Scientist: The target is the ribonuclease P protein component from Thermonema: MPCRTVLAKGQKLPKSERLSNQKIIQELFNGNSSSFFFYPFKFFFLVDEEAETPHYPQVIFVVPKKRFRRAHDRHHLRRRIKEAYRLHKYDFFHDLLPPWRALAIVYVGTTLMDFHQIKNALCQAFARFKQSP

The starting minibinder is: ESILEQYEKMINALAERIASGDASEEIIQLLNEFQFDAEFLEEMLEGDDEDAGFDIEFEGDEDGEIYEISNKEFAEIMLANAKRSFRKVIQ

Predicted structure:
């Protein structure tokens, strides 16, 4: 199968792939973004209408306080999600990269998942999205 | 009318379409998603917990700040997206 992407194969999450612009974050979370559900995640994204070449989105990771009251637990969960994404994003997207300007990965699960559960869930979620209309 | 009541109306409409035998796989999937959304939001919106909300990691620790979204704000975002999806399938 021919490779359709020129994505970097590295496992880094450089500053260019980290969402920090508050206006873009607000746009993700003002009801005008698109969303996609795959347990334990809800994804919110903005389409990059002007992209010339494939690129990874600017990404942000979100964890609820109500289910995970201790900040330590939330930081660990958020870091696991971030690490699973960072280490495996090439595998997730090498065959087809959605044209996302920004992506929010929101954890809506009921329990603290371990790294392998999170990685597998992200893999399945992105595979499912690439198959949907 | 509340966010949960609006979800219940959409869930009932989707369930009615399925019961009438005029249901696509998209409608079935959306019903399952909305039922999950309603259950999730019922838990998140329960009570007046001041510590409730979502932590959002900024572009790393360089800014030293955590952006937060309240459960109610997030519920409104979920509802807005759900309404758009609902209109697409119910026409």
């Amino acid at each position: 199968m021919p490779c359709r992407t020129v994505l970097a194969k590295g496992q880094k999450l450089p500053k260019s792939e980290r969402l920090s612009n508050q206006k873009i974050i607000q746009e993700l979370f003002n009801g005008n973004s698109s969303s996609f559900f795959f347990y334990p995640f809800k994804f919110f994204f903005l389409v990059d209408e002007e992209a010339e070449t494939p690129h990874y989105p600017q990404v942000i990771f979100v964890v609820p306080k109500k289910r995970f009251r201790r900040a330590h637990d939330r930081h660990h969960l958020r870091r696991r999600i971030k690490e699973a994404y960072r280490l495996h994003k090439y595998d997730f997207f090498h065959d087809l990269l959605p044209p996302w300007r920004a992506l929010a990965i929101v954890y809506v699960g009921t329990t603290l998942m371990d790294f392998h559960q999170i990685k597998n869930a992200l893999c399945q979620a992105f595979a499912r999205f690439k198959q949907s209309p | 009318e509340s966010i949960l009541e609006q979800y219940e109306k959409m869930i009932n409409a989707l369930a009615e379409r399925i019961a009438s035998g005029d249901a696509s796989e998209e409608i079935i999937q959306l019903l399952n998603e909305f039922q999950f959304d309603a259950e999730f939001l019922e838990e998140m919106l329960e009570g007046d917990d001041e510590d409730a909300g979502f932590d959002i990691e900024f572009e790393g620790d360089e800014d030293g700040e955590i952006y937060e979204i309240s459960n109610k704000e997030f519920a409104e975002i979920m509802l807005a997206n759900a309404k758009r999806s609902f209109r697409k399938v119910i026409q």

Colleague: All structures and binding outcomes here are computed predictions, with no experiment behind them.

Scientist: How does F54H+E59M compare with the starting binder, our reference?

Colleague: Predicted affinity falls. Phe54, on the binder's first strand, rests against target Val62, Pro64 and Val106, whereas the more polar histidine finds no lasting partner. Met59 trades target Arg18 for Arg78. The pose shifts, and backbone hydrogen bonds to target Val63 and Lys65 disappear. Losing a hydrophobic anchor is a plausible cause, though either substitution could contribute.

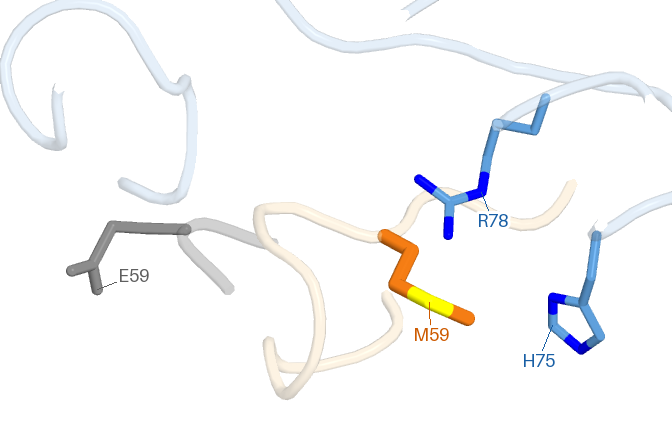
E59M near target His75 and Arg78, with the old binder laid onto the new pose; old side chains are gray, new ones orange and target residues blue. Only one of the repeated predictions is pictured each time, with dashes for its possible hydrogen bonds; the description keeps to bonds found in a majority of the models.

Scientist: What about F36I+R84K?

Colleague: The modelled interface deteriorates sharply. In the binder's second helix, Phe36 spans target Phe37, Tyr39 and Val108, but isoleucine reaches only Phe37. In the third helix, Arg84 hydrogen-bonds to the target backbone at Gly31 and Ser33 and leans on Asn32. Lysine, lacking arginine's broad, branched tip, keeps just the Ser33 bond.

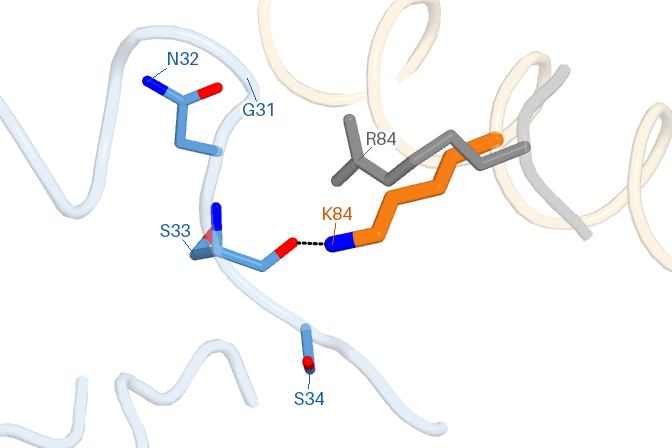
R84K beside target Gly31, Asn32, Ser33 and Ser34.

Scientist: And F36I alone?

Colleague: It underperforms in silico, though less severely. Ile36 again misses target Tyr39 and Val108, so this patch seems to need a ring's reach as well as hydrophobicity. The milder loss suggests that R84K adds harm of its own in the pair.

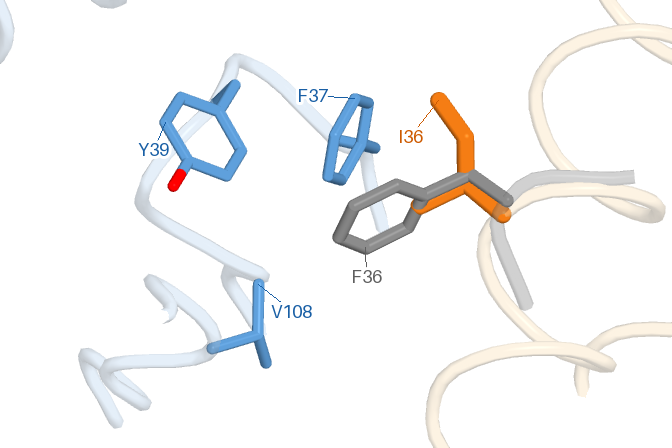
F36I with target Phe37, Tyr39 and Val108.

Scientist: What does F40I+M78Y do?

Colleague: Predicted affinity drops steeply, and the binder cannot be placed reliably. In the reference, Phe40 in the second helix lies against target Arg67 and Val108, and Met78 in the third against target Lys42. Removing a flat ring or stiffening a flexible side chain could each spoil the fit, but there are no trustworthy new contacts to say which.

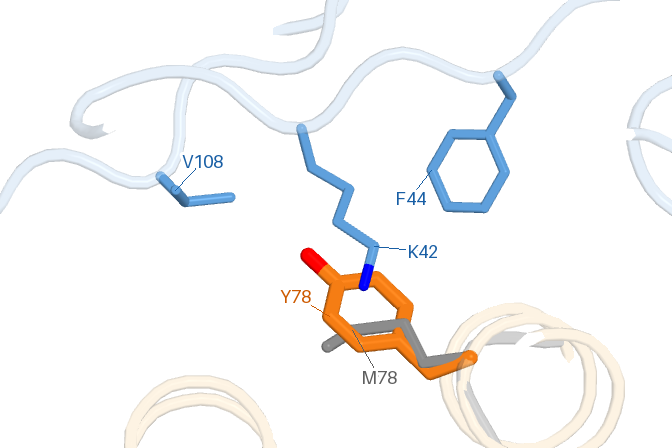
M78Y near target Lys42, Phe44 and Val108.

Scientist: How does E33A+F40W fare?

Colleague: It is inferior by the score. The binder's Glu33, in the second helix, touches target Phe37 and forms a salt bridge with Lys42; short, uncharged alanine does neither. Trp40 keeps target Val108 but loses Arg67, so the larger ring brings no extra packing. Both changes may matter.

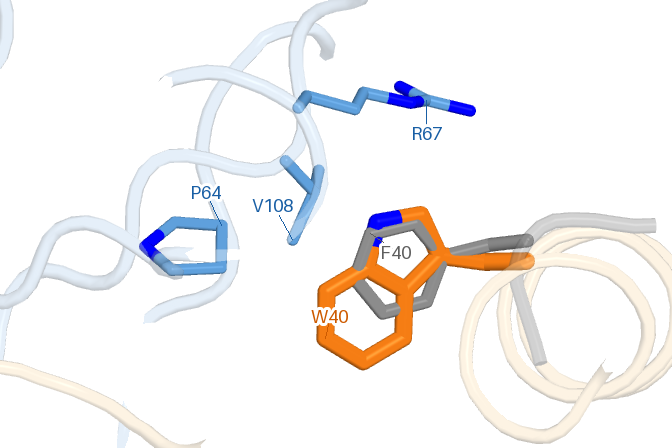
F40W with target Pro64, Arg67 and Val108.

Scientist: And E33W+D37Y?

Colleague: This is expected to reduce affinity greatly, and no dependable pose emerges. The binder's Glu33 and Asp37, a helical turn apart, both pair with target Lys42. Bulky aromatics remove those negative charges and may crowd the site, although that remains an inference.

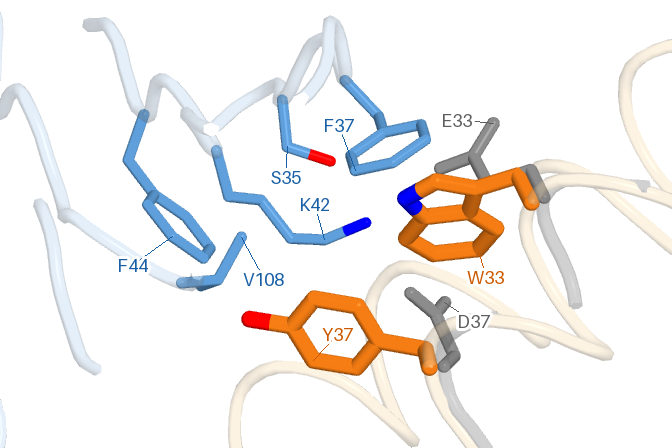
E33W+D37Y laid onto the earlier design's pose, near target Ser35, Phe37, Lys42, Phe44 and Val108.

Scientist: What happens with E43Q+M44A?

Colleague: The design underperforms badly in silico, again with an uncertain placement. Near the end of the binder's second helix, Glu43 forms a salt bridge with target Arg67, while Met44 nestles against target Lys66 and Arg67. Losing both the charge and the long nonpolar side chain probably weakens the hold on this basic loop.

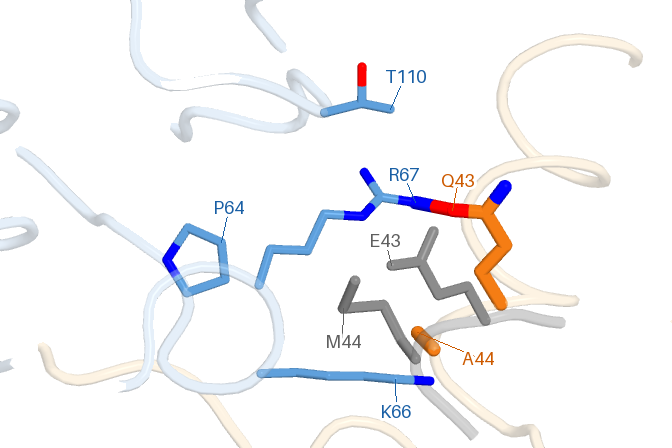
E43Q+M44A near target Pro64, Lys66, Arg67 and Thr110.

Scientist: What about E68Q?

Colleague: Predicted affinity is essentially unchanged, so the reference stays. Glu68, on the binder's second strand, has a salt bridge with target Lys65, which neutral glutamine only grazes. Binder Asp55 also loses its backbone bond to target Val63 and its packing on Arg74. The bridge seems dispensable here, and the contacts don't explain why these losses cost so little.

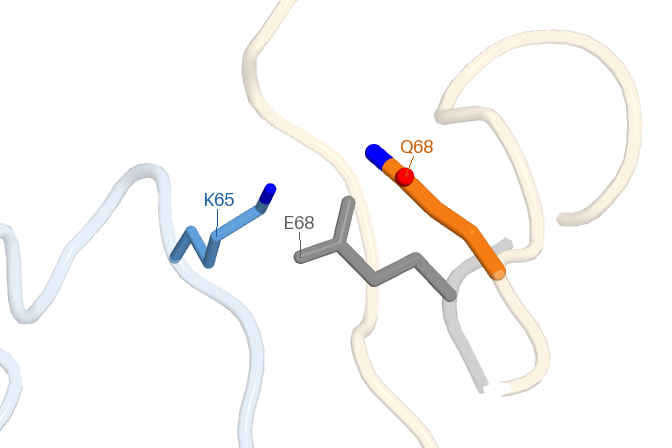
E68Q beside target Lys65.

Scientist: Is it the same for D37N?

Colleague: No, the modelled interface deteriorates. Asparagine is about the size of aspartate but uncharged, and the salt bridge to target Lys42 gives way to faint contact with Lys42 and Phe37. Binder Met78 also leaves that lysine, and a new backbone bond between binder Glu43 and target Lys66 doesn't compensate. This single substitution points to the charge at position 37 as important.

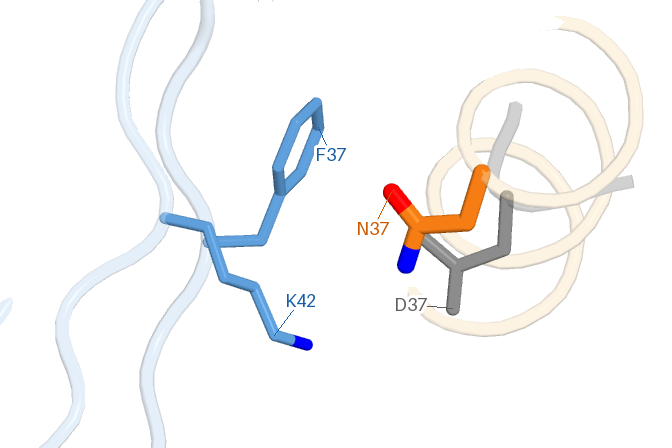
D37N with target Phe37 and Lys42.

Scientist: How about I77V+S85Q?

Colleague: Predicted affinity rises, and this becomes the reference. Both sit in the binder's third helix. The smaller Val77 retains isoleucine's packing on target Phe29 and Phe44. Gln85 brushes target Ser35, where serine had no stable contact, and binder Asn81 gains a hydrogen bond to Ser35. The helix may settle more comfortably, but neither substitution can be credited alone.

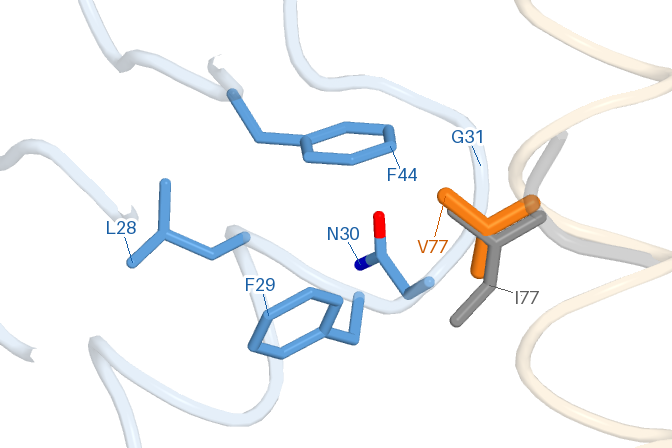
I77V with target Leu28, Phe29, Asn30, Gly31 and Phe44.

Scientist: What does E59Y do on that background?

Colleague: It is about level by the score and isn't kept. In this reference, the binder's loop residue Glu59 forms a salt bridge with target Arg18. Tyrosine instead lies against target Leu13, Arg18 and Lys82, so broader packing apparently offsets the lost charge pairing.

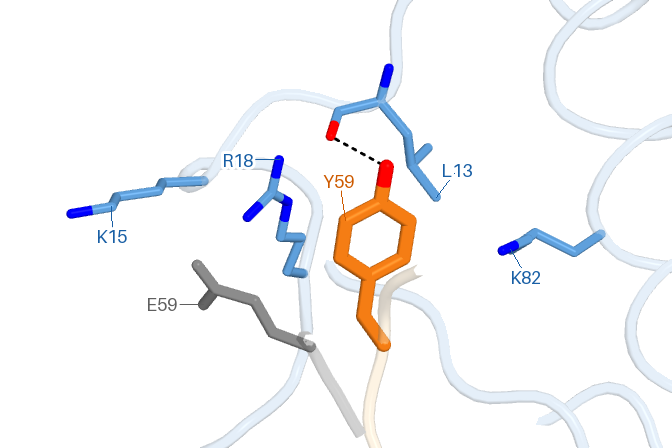
E59Y with target Leu13, Lys15, Arg18 and Lys82.

Scientist: And E43D+F74L?

Colleague: The modelled interface holds steady, as does the reference. Asp43 preserves the salt bridge to target Arg67 and adds a backbone hydrogen bond with Lys66. Leu74, in the third helix, keeps target Phe29 and Phe44 but loses Val106, while binder Asn81 gains bonds to the target backbone at Ser33 and Ser35. Retaining the acid and the hydrophobe may suffice, or gains and losses may cancel.

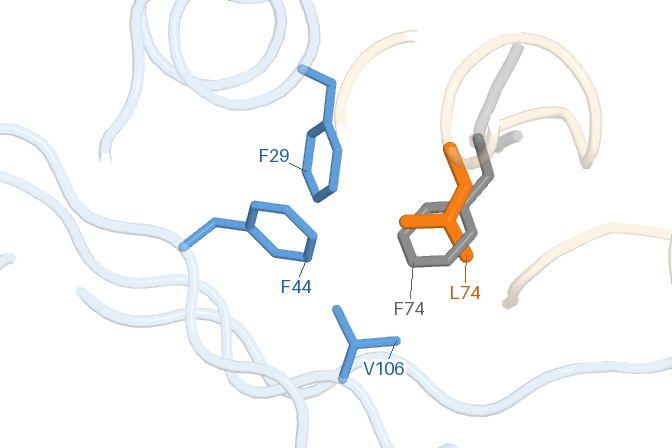
F74L with target Phe29, Phe44 and Val106.

Scientist: What about D55E+E57A?

Colleague: The pair outperforms in silico and is carried forward. On the binder's first strand, Glu55 keeps aspartate's backbone bond to target Val63, its packing on Lys65 and Arg74, and its salt bridges to Arg74 and Arg78. Ala57 still touches target Arg78 without the bridge, and binder Glu68 gains packing on target Lys65. These contacts hardly explain the gain; perhaps one longer acid serves the arginines with less repulsion than two neighbouring acids.

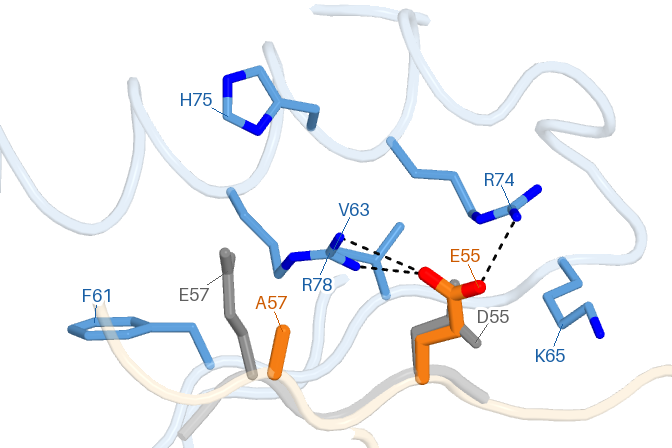
D55E+E57A with target Phe61, Val63, Lys65, Arg74, His75 and Arg78.

Scientist: How does D37S+F54W compare?

Colleague: Predicted affinity falls a long way. Ser37 gives up the salt bridge to target Lys42, and binder Met78 loses that lysine too, echoing D37N. Trp54 retains target Val62, Pro64 and Val106 and adds Val63. The missing acid is a likely contributor, but strain from the larger ring cannot be excluded.

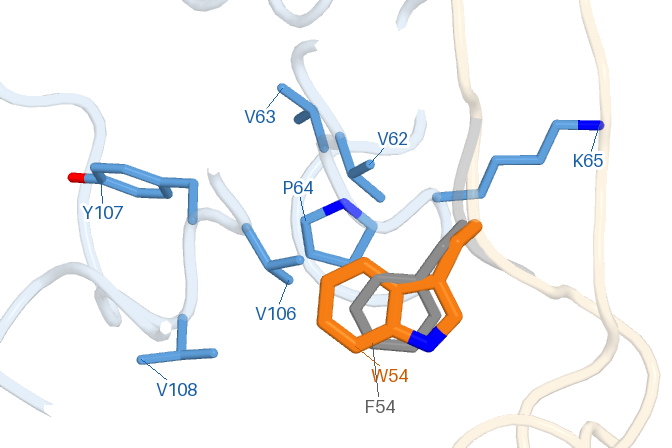
F54W with target Val62, Val63, Pro64, Lys65, Val106, Tyr107 and Val108.

Scientist: And F36E?

Colleague: It is expected to reduce affinity. Like isoleucine, glutamate keeps target Phe37 but misses Tyr39 and Val108. The bridge from binder Glu33 to target Lys42 also disappears. However basic the target is overall, this patch appears to prefer an aromatic ring.

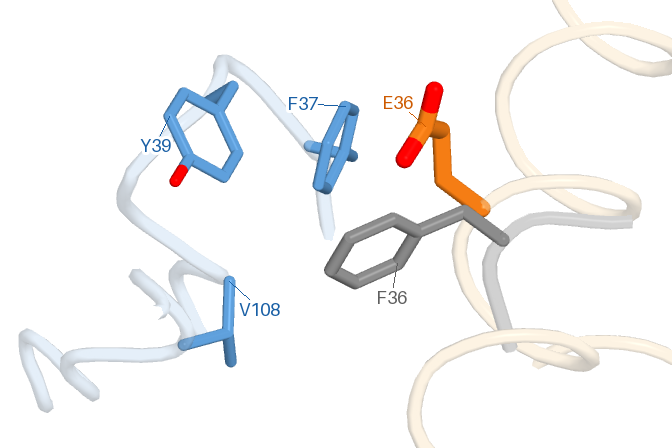
F36E with target Phe37, Tyr39 and Val108.

Scientist: What comes of E33Q+D49K?

Colleague: The design is inferior by the score. Gln33 still touches target Phe37 but has no salt bridge to Lys42. In the binder's loop after the second helix, Asp49 pairs with target Arg69, whereas lysine makes no lasting contact and may be repelled. Either lost charge pairing could account for the decline.

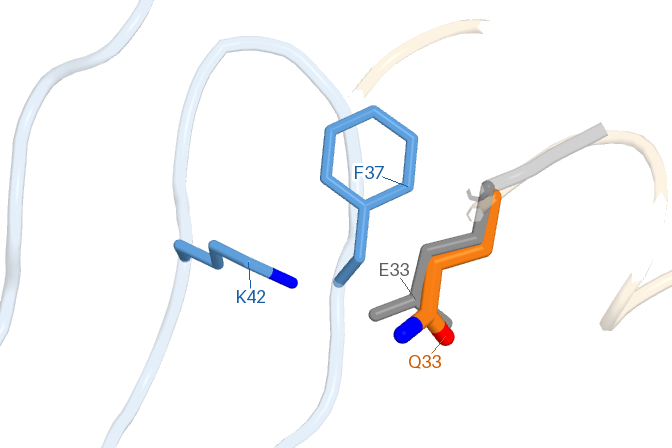
E33Q with target Phe37 and Lys42.

Scientist: What about M44Q+E68W?

Colleague: The modelled interface deteriorates markedly. Gln44 makes a backbone hydrogen bond with target Lys66 but loses methionine's packing on Lys66 and Arg67. Trp68 touches target Lys65 without a salt bridge, and binder Glu43 and Glu55 lose packing on target Arg67 and Lys65, respectively. Since E68Q was tolerated earlier, the missing methionine or tryptophan's bulk seems likelier to blame than the lost charge.

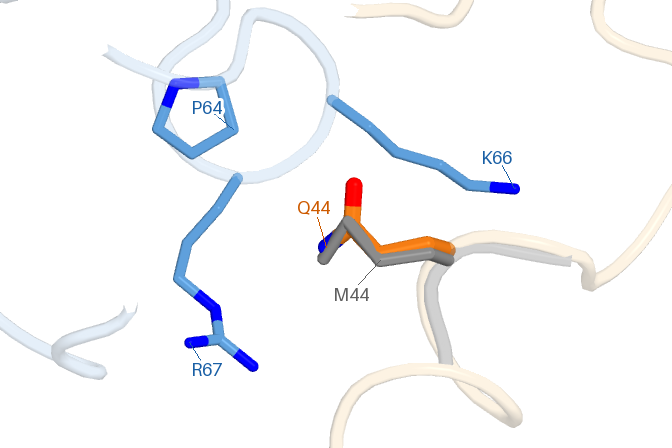
M44Q with target Pro64, Lys66 and Arg67.

Scientist: And F40W+M44D?

Colleague: It underperforms in silico. Trp40 touches and hydrogen-bonds with target Lys66 and Val108, and Asp44 forms a salt bridge with Lys66. Yet both lose target Arg67, and the backbone bonds from binder Glu46 to target Lys66 and binder Glu55 to target Val63 vanish. The new polar contacts seem to come at the expense of the existing fit.

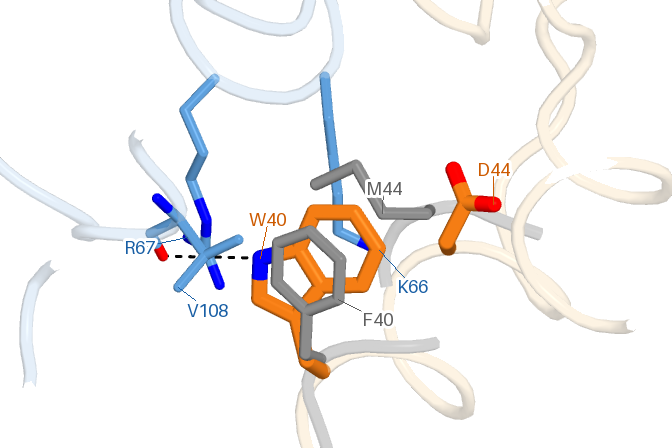
F40W+M44D with target Lys66, Arg67 and Val108.

Scientist: What does I56V do?

Colleague: It is expected to enhance affinity and becomes the reference. On the binder's first strand, valine keeps target Ile60 and Val62 while giving up Phe29, and binder Glu68 loses its packing on target Lys65. Neighbouring Ala57, however, gains a backbone-to-backbone hydrogen bond with target Phe61. The smaller side chain probably lets the two strands pair more closely.

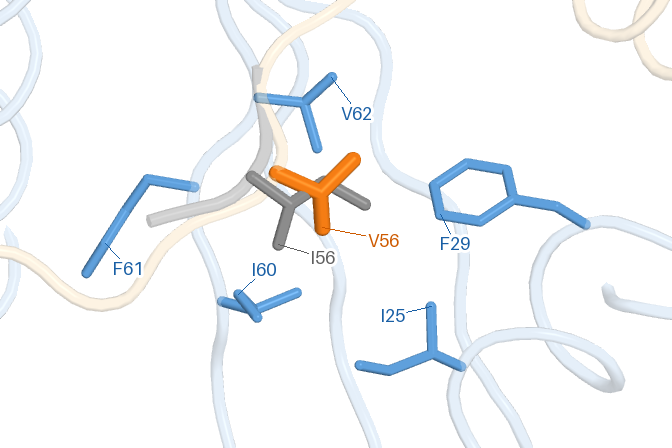
I56V with target Ile25, Phe29, Ile60, Phe61 and Val62.

Scientist: Which design is best overall?

Colleague: The one carrying D55E+I56V+E57A+I77V+S85Q. Its modelled interface is confident, and its predicted affinity is far above the starting binder's. Its sequence is: ESILEQYEKMINALAERIASGDASEEIIQLLNEFQFDAEFLEEMLEGDDEDAGFEVAFEGDEDGEIYEISNKEFAEVMLANAKRQFRKVIQ

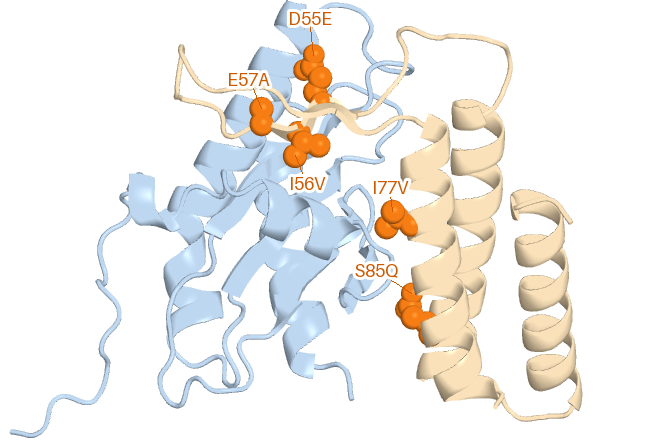
The whole final complex, with the target pale blue, the binder pale orange and side chains that differ from the start as orange spheres.

Scientist: So what does this target want from a binder?

Colleague: The predictions favor a strand that pairs with the target backbone at Phe61, Val63 and Lys65, supported by hydrophobic packing and well-placed acids. On that binder strand, they favor Phe54 against target Val62, Pro64 and Val106, a compact Val56, and Glu55 together with Ala57 facing the target's arginines.

In the binder's second helix, the clearest preferences are an aromatic ring at 36 and an acid at 37 for target Lys42. Evidence from paired substitutions also supports acids at 33, 43 and loop position 49, with Phe40 and Met44 against the target loop around Arg67. In the third helix, the predictions favor hydrophobic residues at 74 and 77 for target Phe29 and Phe44, Val77 in combination with Gln85, and Arg84 for the target backbone at Gly31 and Ser33. Binder positions 59 and 68 are more forgiving, accepting tyrosine and glutamine, respectively.

The predictions argue against neutralizing the acids around target Lys42, replacing packed hydrophobic side chains with polar ones, or adding bulk merely to gain contacts. Every design with a new tryptophan underperforms in silico, though always alongside another substitution, while a slightly smaller side chain can help, apparently by letting the backbones meet.